Scientist: Let's begin with the two chains. The target is a homeobox domain-containing protein from Streptomyces, possibly just one domain of it.
Target sequence: MRCDLCGTFSTPGSQIHALVADSSAVYGQDPLLDGRRILTACSPQHLAELQHHYRQRPFVDVELWAGKVALALQRHPGGLSTRQLAQKTGLTVSQVEHAVIWRHENHPAPPPIEPAD
The binder is a nanobody, a single antibody domain that binds mainly through three loops, CDR1, CDR2 and CDR3.
Starting binder: QVQLVESGGGLVQAGGSLRLSCAASGSIRGVLPVGWYRQAPGKQRELVATIIGVDEIEYADSVKGRFTISRDNAKNTVYLQMNSLKPEDTAVYYCRHLIYDGGEPRDYWGQGTQVTVSS

Modelled complex:
């Protein structure tokens, strides 16, 4: 695995991990992970620096809702109704409607922090 | 692989205290979520307390101010201090660790420890 800050390779088990808030990140299988990104670092110092960088990003609730809707649609290529989306995502119908508008307005998320090659 | 062992449960009178421990028998690295859940007879398993990050802790509303979660990274152990216990706190308490090894995150659960609070 590579450190997300410096790109140093390490053997499995020598890396450290933590979560940070990130409204662009959705896993879909565990509510604890939705809106959070798993960081990988080679040292506590690099982990702290990664955490600092992500904390400066605003958390945008509708971005998270849009990510959940997008994942549900990806899993159902025939499409889903607003009511079906609400059921599958755990969102209210109003939240789904806001998420759909957000997606149409094309709000690009900041890219993940990655090491230079 | 990680194995989780809970201890510290038992029978206690209402108003009493217990301290639960969850020792992990594997290498746990970083500050990944770890917490306590409970399941009363005939009810669904529910969150009690979880440590999500360095200073990010969540408690169920029903236990706020009475329960305290903590961890000792040197011992790979997570604790739940339970004060002012009520009969409604009677349940099997489970430790949960989230483990990440570069693939998909995986949940690990302990076998559970019984807590019984008598009136």
């Amino acid at each position: 695995m590579r450190c997300d800050l410096c790109g140093t390779f390490s053997t499995p088990g020598s890396q450290i991990h933590a979560l940070v808030a990130d409204s662009s990140a959705v896993y879909g299988q565990d509510p604890l992970l939705d809106g959070r990104r798993i960081l990988t670092a080679c040292s506590p110092q690099h982990l702290a620096e990664l955490q600092h960088h992500y904390r400066q990003r605003p958390f945008v609730d509708v971005e998270l809702w849009a990510g959940k809707v997008a994942l549900a649609l990806q899993r159902h290529p025939g499409g889903l109704s607003t009511r079906q989306l609400a059921q599958k995502t755990g969102l209210t119908v109003s939240q789904v409607e806001h998420a759909v508008i957000w997606r149409h307005e094309n709000h690009p998320a900041p890219p993940p922090i990655e090491p230079a090659d | 692989q990680v194995q989780l062992v809970e201890s510290g449960g038992g029978l206690v009178q209402a108003g009493g205290s217990l301290r639960l421990s969850c020792a992990a028998s594997g290498s746990i690295r970083g500050v990944l979520p770890v917490g306590w859940y409970r399941q009363a007879p005939g009810k669904q398993r529910e969150l009690v307390a979880t440590i999500i990050g360095v200073d990010e802790i969540e408690y169920a509303d029903s236990v706020k101010g009475r329960f305290t979660i903590s961890r000792d990274n040197a011992k790979n152990t997570v604790y739940l201090q339970m004060n002012s216990l009520k009969p409604e706190d009677t349940a099997v308490y489970y430790c949960r660790h989230l483990i990440y090894d570069g693939g998909e995150p995986r949940d690990y659960w302990g076998q559970g420890t019984q807590v019984t609070v008598s009136s």
How does the starting design sit?

Colleague: I number residues straight along each chain, not by an antibody scheme. All three loops touch the target, on a surface built from strands, short helical stretches and the loop around the target's Asp30. In CDR1, the binder's Arg29 hydrogen-bonds to the backbone of the target's Gly13, Val31 pairs backbone to backbone with His17, and Pro33 rests against Leu19 and Leu32. In CDR2, Ile52 covers Leu32 and Arg36, while Glu56 forms a salt bridge with Arg36. In CDR3, Arg96 forms a salt bridge with Asp30, Leu98 meets Leu33, Tyr100 lies over Met1, His17 and Ile38, and Pro105 touches Leu33 and Ile38. One feature looks awkward: the binder's Asp107 sits near the target's Asp30, and like charges repel.

Scientist: How far can we trust that picture?

Colleague: As a model only. The structures and the binding effects are all calculated, and none has been measured.

Scientist: The first candidate carries p.Tyr100Ser, in CDR3. Does this change cost us anything in binding to the target?

Colleague: Yes, a predicted loss, and a plain one, so the starting design remains the current lead. Tyr100 covers the target's Met1, His17 and Ile38. With serine the model gives no reliable placement, so I can't read replacement contacts. My inference is that serine is too small to cover that patch and has no aromatic ring to lay against it.

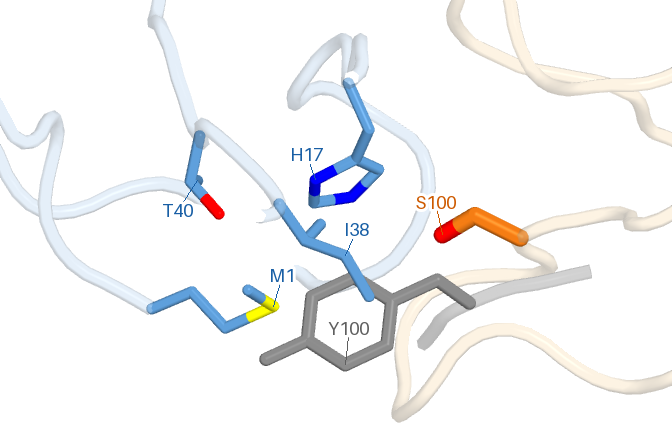
Close-up of p.Tyr100Ser laid onto the earlier design's pose, with the old side chain in gray, the new one in orange and the target's Met1, His17, Ile38 and Thr40 in blue. Each close-up shows one of several predicted models, with close polar atoms joined by dashes; the discussion ignores those that don't recur across predictions.

Scientist: Now p.Pro105Phe, further along CDR3. Rank it against the current lead: which is expected to bind more strongly?

Colleague: The variant, by a plain margin in the predictions, so it becomes the current lead. Pro105 touches the target's Leu33 and Ile38. Phe105 keeps both and reaches Tyr27 and Gln29 as well. Around it, the binder's Leu98 now also touches Gln29 and Asp30, Pro33 trades Leu19 for Leu33, and Asp107 no longer crowds Asp30. A likely reason is that the larger aromatic side chain covers more of this mostly hydrophobic patch.

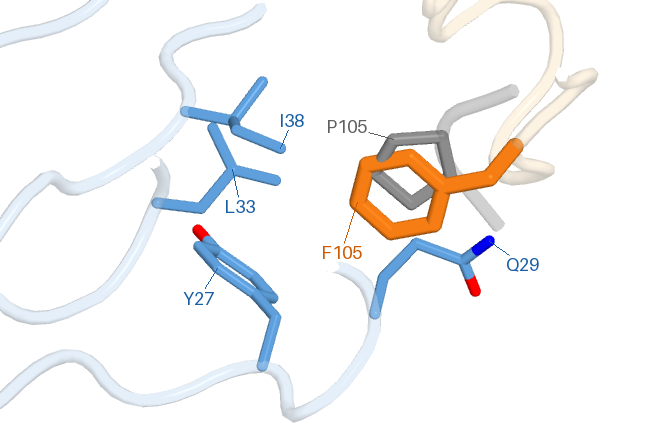
Close-up of p.Pro105Phe, with the target's Tyr27, Gln29, Leu33 and Ile38 drawn.

Scientist: With Phe105 in place, p.Tyr100Ser comes up again. Real talk, is it bad news for binding here?

Colleague: Yes, predicted binding suffers, again plainly, and the current lead stays. In this background too, Tyr100 covers the target's Met1, His17 and Ile38, and the serine version has no dependable pose. Phe105 doesn't appear to make up for the missing tyrosine. That fits the earlier inference: serine offers too little surface here.

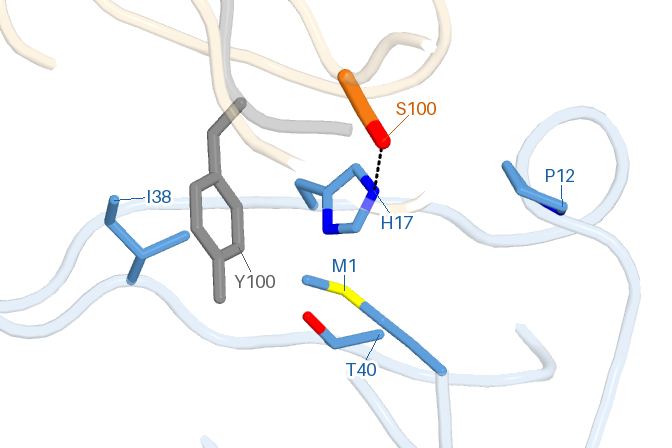
Close-up of p.Tyr100Ser, with the target's Met1, Pro12, His17, Ile38 and Thr40 drawn.

Scientist: What about p.Leu98Asn, also in CDR3? Does it retain, exceed or fall short of the current lead's binding?

Colleague: It falls far short in the predictions, so it isn't carried forward. Leu98 touches the target's Gln29, Asp30 and Leu33. Asparagine is nearly the same size but polar, and no trustworthy placement comes out for it. I'd infer that losing a greasy side chain beside Leu33 matters, and that any polar contact with Gln29 or Asp30 doesn't compensate.

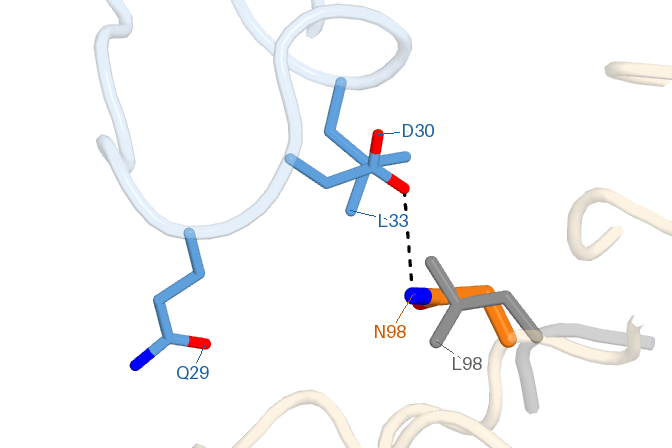
Close-up of p.Leu98Asn, with the target's Gln29, Asp30 and Leu33 drawn.

Scientist: Back to position 100, with p.Tyr100Gly. How does that alter the way the binder recognises the target?

Colleague: Recognition is predicted to worsen, by a large margin, and the current lead stands. Glycine has no side chain to replace the tyrosine over the target's Met1, His17 and Ile38, and the model finds no firm pose. The simplest inference is that the patch is left uncovered. Glycine can also make a loop more flexible, though nothing here shows whether that contributes.

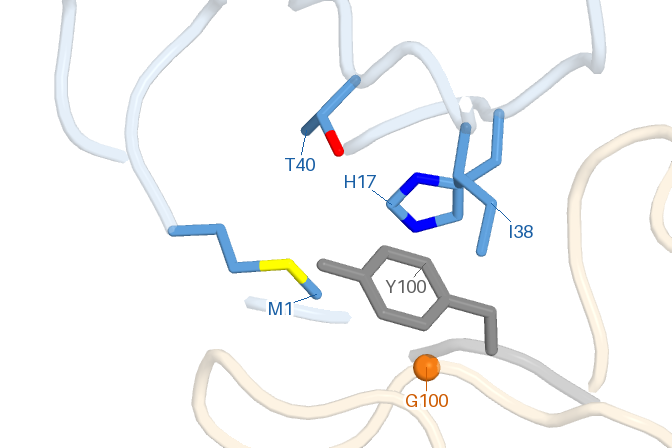
Close-up of p.Tyr100Gly, with the target's Met1, His17, Ile38 and Thr40 drawn.

Scientist: Then p.Phe105Ala, which trims the newer CDR3 side chain. Weaker or stronger?

Colleague: Weaker, and by a wide margin as predicted, so Phe105 stays in the current lead. Phe105 spans the target's Tyr27, Gln29, Leu33 and Ile38. Alanine is still hydrophobic but very small, and its pose is too uncertain to assign contacts. That suggests hydrophobic character alone isn't enough at this position; the side chain also needs size.

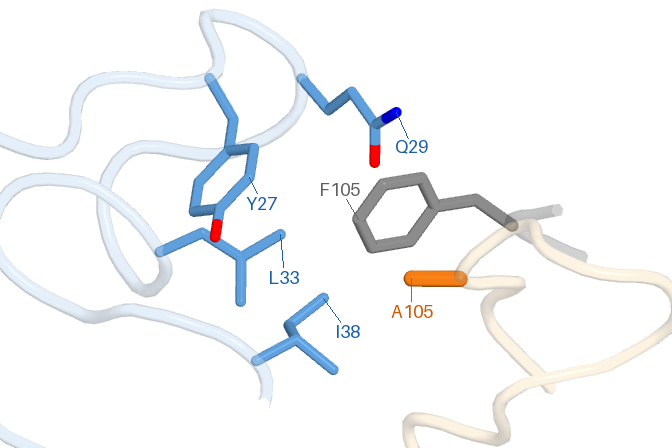
Close-up of p.Phe105Ala, with the target's Tyr27, Gln29, Leu33 and Ile38 drawn.

Scientist: Position 100 again, now p.Tyr100Gln. Does a longer polar side chain cost us anything in binding?

Colleague: Yes, a large predicted loss, and the current lead is unchanged. Glutamine is much bigger than serine or glycine, yet it too ends up without a settled pose over the target's Met1, His17 and Ile38. So length and polarity don't seem to stand in for tyrosine. What serine, glycine and glutamine all lack is the aromatic ring, which is my best inference for the shared failure.

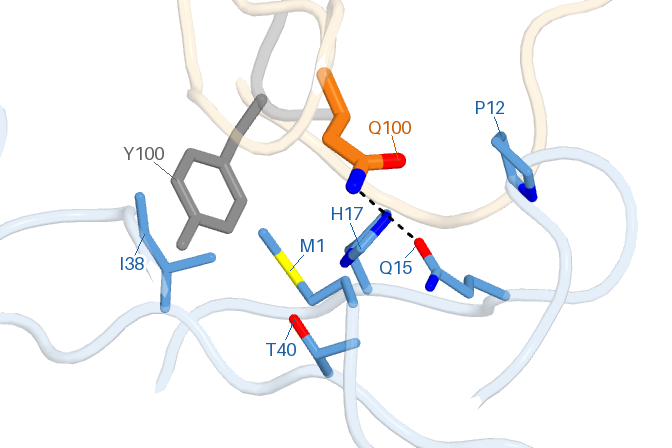
Close-up of p.Tyr100Gln, with the target's Met1, Pro12, Gln15, His17, Ile38 and Thr40 drawn.

Scientist: This candidate has two changes, p.Gly53Ala in CDR2 and p.Phe105His in CDR3. Rank the pair against the current lead.

Colleague: The current lead is predicted to bind far more strongly, so neither change is kept. Gly53 only grazes the target's Leu19, whereas Phe105 covers Tyr27, Gln29, Leu33 and Ile38. Neither replacement is placed with confidence. Histidine is aromatic but more polar than phenylalanine, which may suit Leu33 and Ile38 less well. Still, the changes arrive together, so this result alone can't divide the blame.

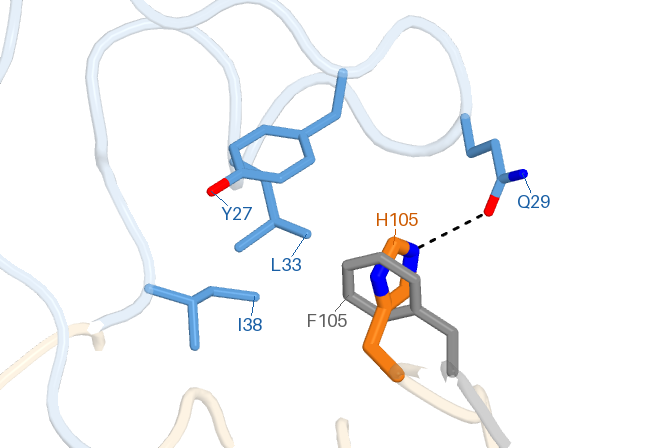
Close-up of p.Phe105His from the paired candidate, with the target's Tyr27, Gln29, Leu33 and Ile38 drawn.

Scientist: On to p.Arg96Asn, at the start of CDR3. Real talk, bad news?

Colleague: Yes, predicted binding drops a long way, and the current lead holds its place. Arg96 forms a salt bridge with the target's Asp30. Asparagine is polar but carries no charge, so it can't form that bridge, and the model doesn't settle on a pose for it. Losing the opposite charge beside Asp30 is the likely reason.

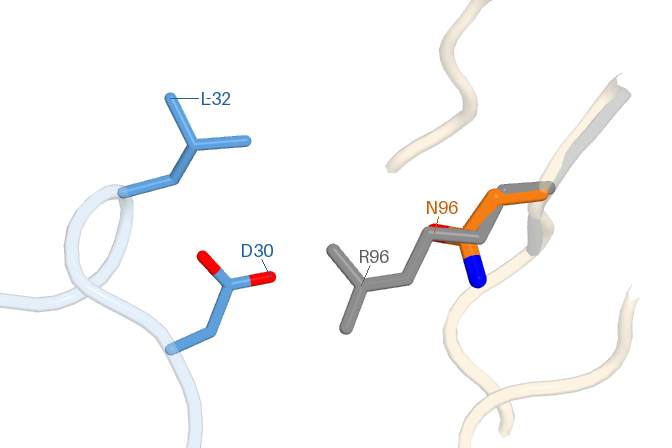
Close-up of p.Arg96Asn laid onto the earlier design's pose, with the target's Asp30 and Leu32 drawn.

Scientist: Another arginine, in CDR1 this time: p.Arg29Asn. Does it retain, exceed or fall short of the current lead's binding?

Colleague: It exceeds it, plainly, in the predictions, and becomes the current lead. Arg29 uses its side chain to hydrogen-bond to the backbone of the target's Gly13. Asn29 hydrogen-bonds to His17 instead and rests against it, while the binder's Val31 now touches His17 and Ala18. Arg29 has no acidic partner in the modelled contacts, so giving up its charge may cost little. That is an inference, and the exchange of contacts doesn't fully explain the gain.

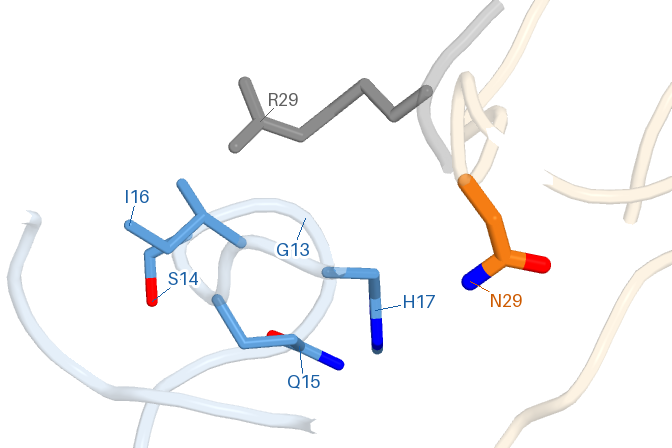
Close-up of p.Arg29Asn, with the target's Gly13, Ser14, Gln15, Ile16 and His17 drawn.

Scientist: With Asn29 in the lead, try p.Phe105Leu. How does it alter recognition of the target?

Colleague: Recognition is predicted to worsen greatly, and Phe105 remains. The whole binder shifts in this model. Leu105 keeps only the target's Ile38 and gives up Tyr27, Gln29 and Leu33. CDR1 rearranges too: Asn29 no longer rests on His17, though Val31 regains a backbone pairing with that residue. Leucine is hydrophobic but smaller than phenylalanine and not aromatic, so I'd infer it covers this patch less well.

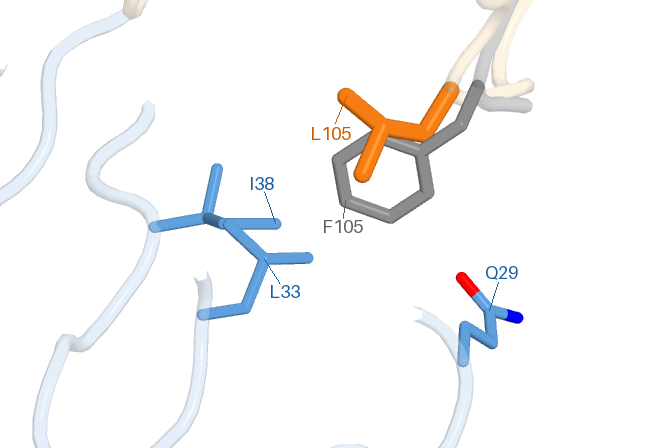
Close-up of p.Phe105Leu with the old binder laid onto the new pose, with the target's Gln29, Leu33 and Ile38 drawn.

Scientist: Now CDR2, with p.Gly53Leu. Weaker or stronger?

Colleague: Weaker, by a large predicted margin, so glycine stays. The contacts alone don't explain it. Gly53 merely grazes the target's Leu19, while Leu53 sits firmly against it, which ought to look favourable. Elsewhere Asn29 and Val31 lose their packing against His17, although Val31 gains a backbone pairing there. One cautious inference is that there's little room for a bulky side chain at position 53.

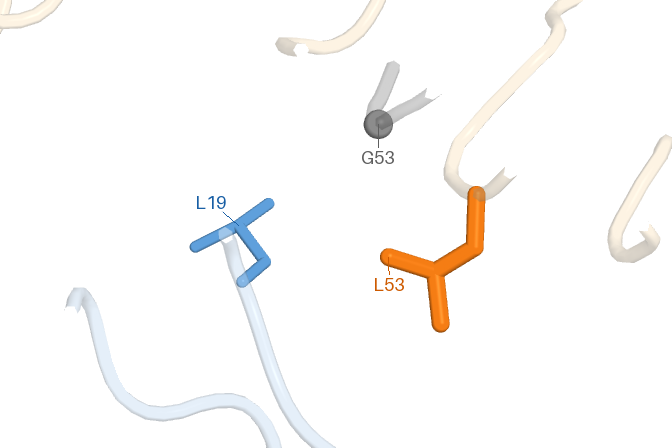
Close-up of p.Gly53Leu, with the target's Leu19 drawn.

Scientist: Next, p.Ser27Glu, near the start of CDR1. Does it cost us anything in binding?

Colleague: No cost; binding is predicted to hold at about the same level. With no gain either, the current lead keeps Ser27. Serine and glutamate alike come only marginally near the target's Gly13. Adding a negative charge probably matters little because the side chain has no real partner there.

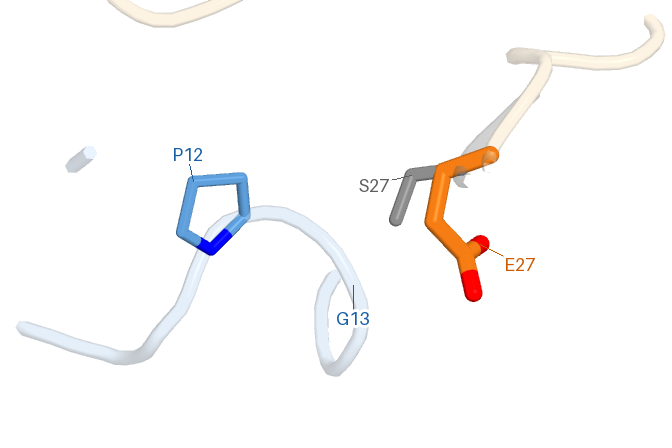
Close-up of p.Ser27Glu, with the target's Pro12 and Gly13 drawn.

Scientist: Position 96 returns with p.Arg96Ser. Which is expected to bind more strongly, this or the current lead?

Colleague: The current lead, by far, so Arg96 stays. Serine is small and uncharged, and it holds no lasting contact where Arg96 bridges to the target's Asp30. The neighbours move as well: the binder's Pro33 and Thr50 lose Leu32, and Ile52 leaves Arg36 for Leu33. As with asparagine, the missing positive charge is the probable reason.

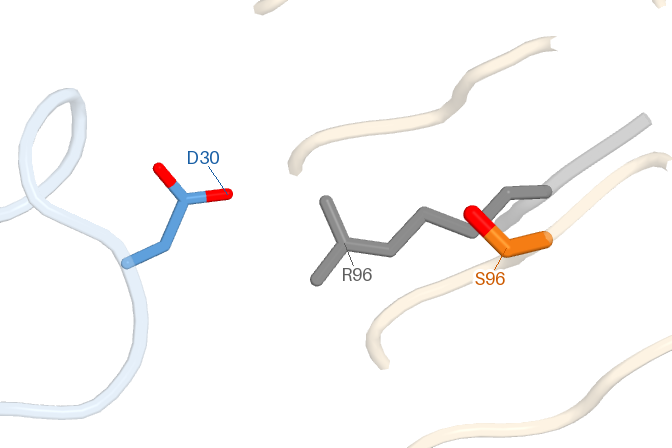
Close-up of p.Arg96Ser, with the target's Asp30 drawn.

Scientist: Here is p.Phe105His by itself, in the Asn29 background. Real talk, is it bad news?

Colleague: Yes, very bad news as predicted, and the current lead doesn't change. Phe105 covers the target's Tyr27, Gln29, Leu33 and Ile38, and histidine again has no reliable pose. So histidine is enough to cause a large predicted loss without any change at Gly53, at least in this background. Its greater polarity beside Leu33 and Ile38 is a reasonable inference. The effect of p.Gly53Ala alone remains unknown.

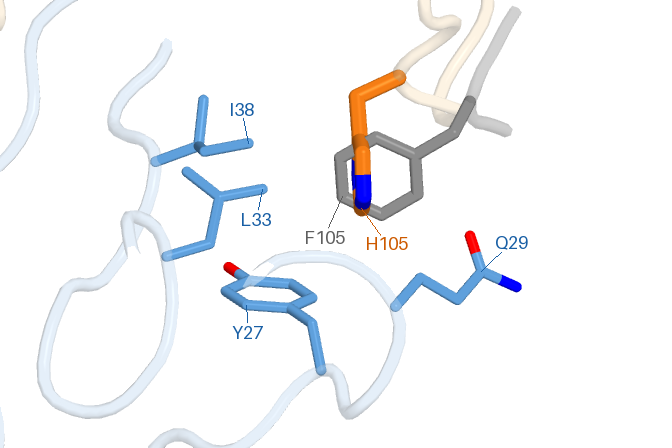
Close-up of p.Phe105His, with the target's Tyr27, Gln29, Leu33 and Ile38 drawn.

Scientist: And p.Phe105Pro, which restores the original residue at that position? Does it retain, exceed or fall short?

Colleague: It falls far short in the predictions, so Phe105 is kept. Surprisingly, Pro105 still touches the target's Tyr27, Gln29, Leu33 and Ile38, and its backbone adds a hydrogen bond to Gln29. The binder's Val31 does lose Ala18, but the contact list doesn't account for so large a drop. Proline's smaller, non-aromatic side chain may simply fill the patch less well.

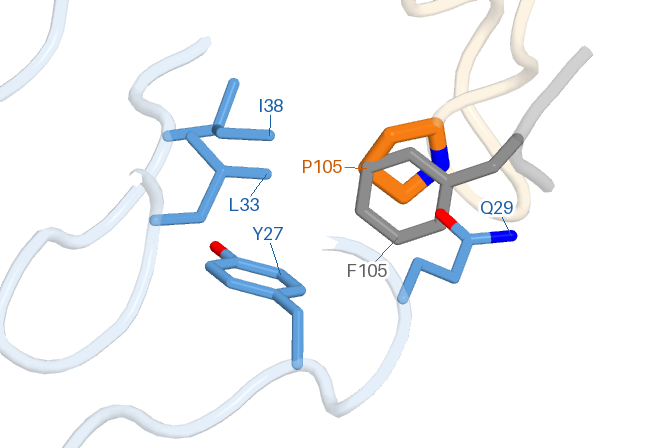
Close-up of p.Phe105Pro, with the target's Tyr27, Gln29, Leu33 and Ile38 drawn.

Scientist: Then an acid at the same place, p.Phe105Asp. How does recognition change?

Colleague: It's predicted to worsen by a large margin, leaving the current lead as it is. Phe105 lies on the target's Leu33 and Ile38 and reaches Tyr27 and Gln29. Aspartate is small and negatively charged, and no convincing pose emerges. A charge placed against hydrophobic side chains, with no basic partner seen at this spot, is a plausible cause.

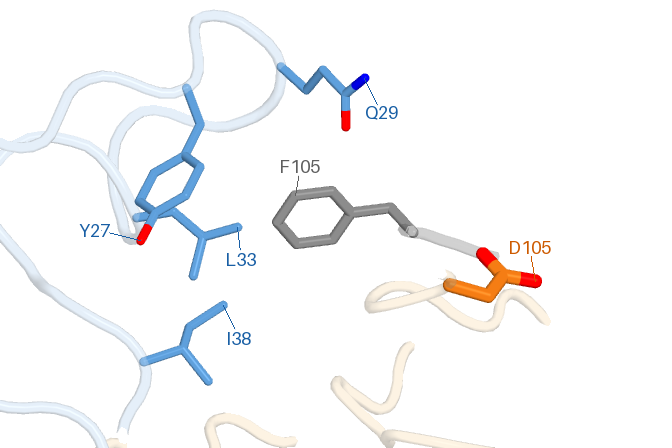
Close-up of p.Phe105Asp, with the target's Tyr27, Gln29, Leu33 and Ile38 drawn.

Scientist: An acid in CDR2 now: p.Gly53Asp. Weaker or stronger?

Colleague: Weaker, plainly so in the predictions, and Gly53 stays in the current lead. Asp53 only skims the target's Leu19, much as glycine does. Other contacts shift: Asn29 and Val31 come away from His17, and Pro33 swaps Leu32 for Leu19. Aspartate brings both bulk and charge beside a hydrophobic residue. Since leucine also loses here, added bulk is the inference that fits both.

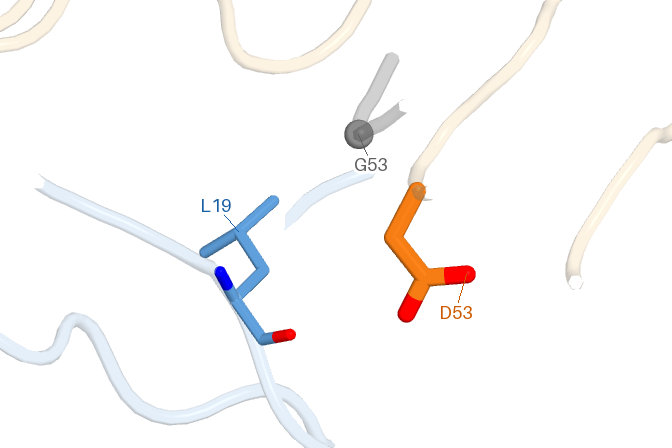
Close-up of p.Gly53Asp, with the target's Leu19 drawn.

Scientist: Another pair: p.Pro33Ile in CDR1 with p.Asp101Arg in CDR3. Does it cost us anything in binding?

Colleague: No, it's predicted to gain binding, by a large margin, and it becomes the current lead. Ile33 touches the target's Leu32 and Leu33, just as Pro33 does. Arg101 makes only slight contact with Pro12 and His17, where Asp101 skims Met1 and Gln15. Elsewhere, the binder's Glu58 gains a salt bridge with Arg36, while Asn29 and Val31 lose their packing on His17. That new opposite-charge pairing may help, but neither change is tested alone, so the credit can't be divided.

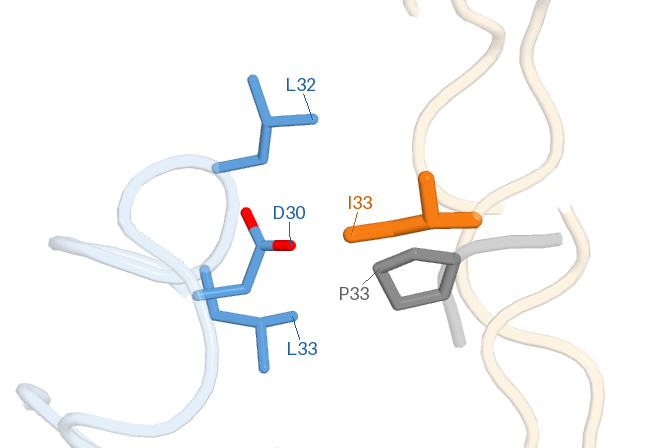
Close-up of p.Pro33Ile from the paired candidate, with the target's Asp30, Leu32 and Leu33 drawn.

Scientist: So where does that leave us overall?

Colleague: That candidate is the overall best, and it is predicted to bind far more strongly than the starting design. It differs from the start by p.Arg29Asn, p.Pro33Ile, p.Asp101Arg and p.Pro105Phe.
Final binder: QVQLVESGGGLVQAGGSLRLSCAASGSINGVLIVGWYRQAPGKQRELVATIIGVDEIEYADSVKGRFTISRDNAKNTVYLQMNSLKPEDTAVYYCRHLIYRGGEFRDYWGQGTQVTVSS

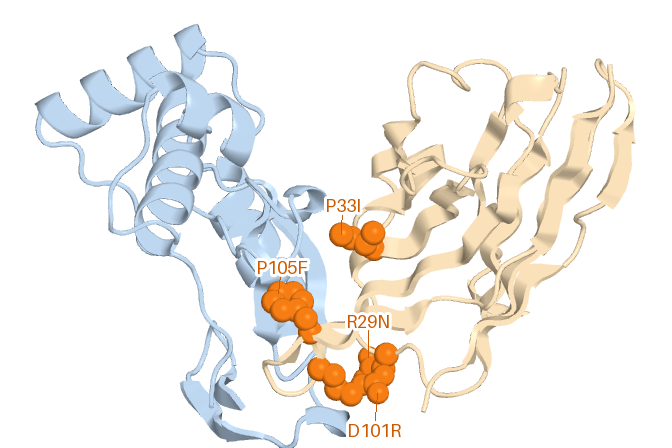
The whole final complex, with the target in pale blue, the binder in pale orange and the side chains that differ from the start shown as orange spheres.

Scientist: What does this target want from a binder, then?

Colleague: Above all, the predictions favor large aromatic side chains at two CDR3 positions. Tyr100 covers the target's Met1, His17 and Ile38, and serine, glycine and glutamine all lose there. Phe105 covers Tyr27, Gln29, Leu33 and Ile38, and beats proline, alanine, leucine, histidine and aspartate. Neither hydrophobicity without size nor an aromatic ring with more polarity is enough at 105.

Scientist: And the charged spots?

Colleague: Keep a positive charge at position 96 to pair with the target's Asp30; both uncharged replacements lose heavily. On the other side, the target's Arg36 favors acids, and in the final model Glu56 and Glu58 both bridge to it. Neither glutamate is varied, so that lesson rests on contacts and charge alone.

Scientist: What about the rest of the surface?

Colleague: Position 98 favors a hydrophobic residue such as leucine over asparagine. Position 53 favors glycine, since leucine and aspartate both lose, while alanine is seen only alongside a harmful change. Asparagine suits position 29 better than arginine, though its contact with His17 is gone from the final model. Ile33 and Arg101 are worth keeping as a pair until each is tested alone. Position 27 seems tolerant, at least of glutamate.

Scientist: And what should a designer avoid?

Colleague: Small or polar replacements at 100 and 105, loss of the positive charge at 96, and added bulk at 53. I'd also be wary of an acid facing the target's Asp30, though that is general chemistry, not something a change here isolates.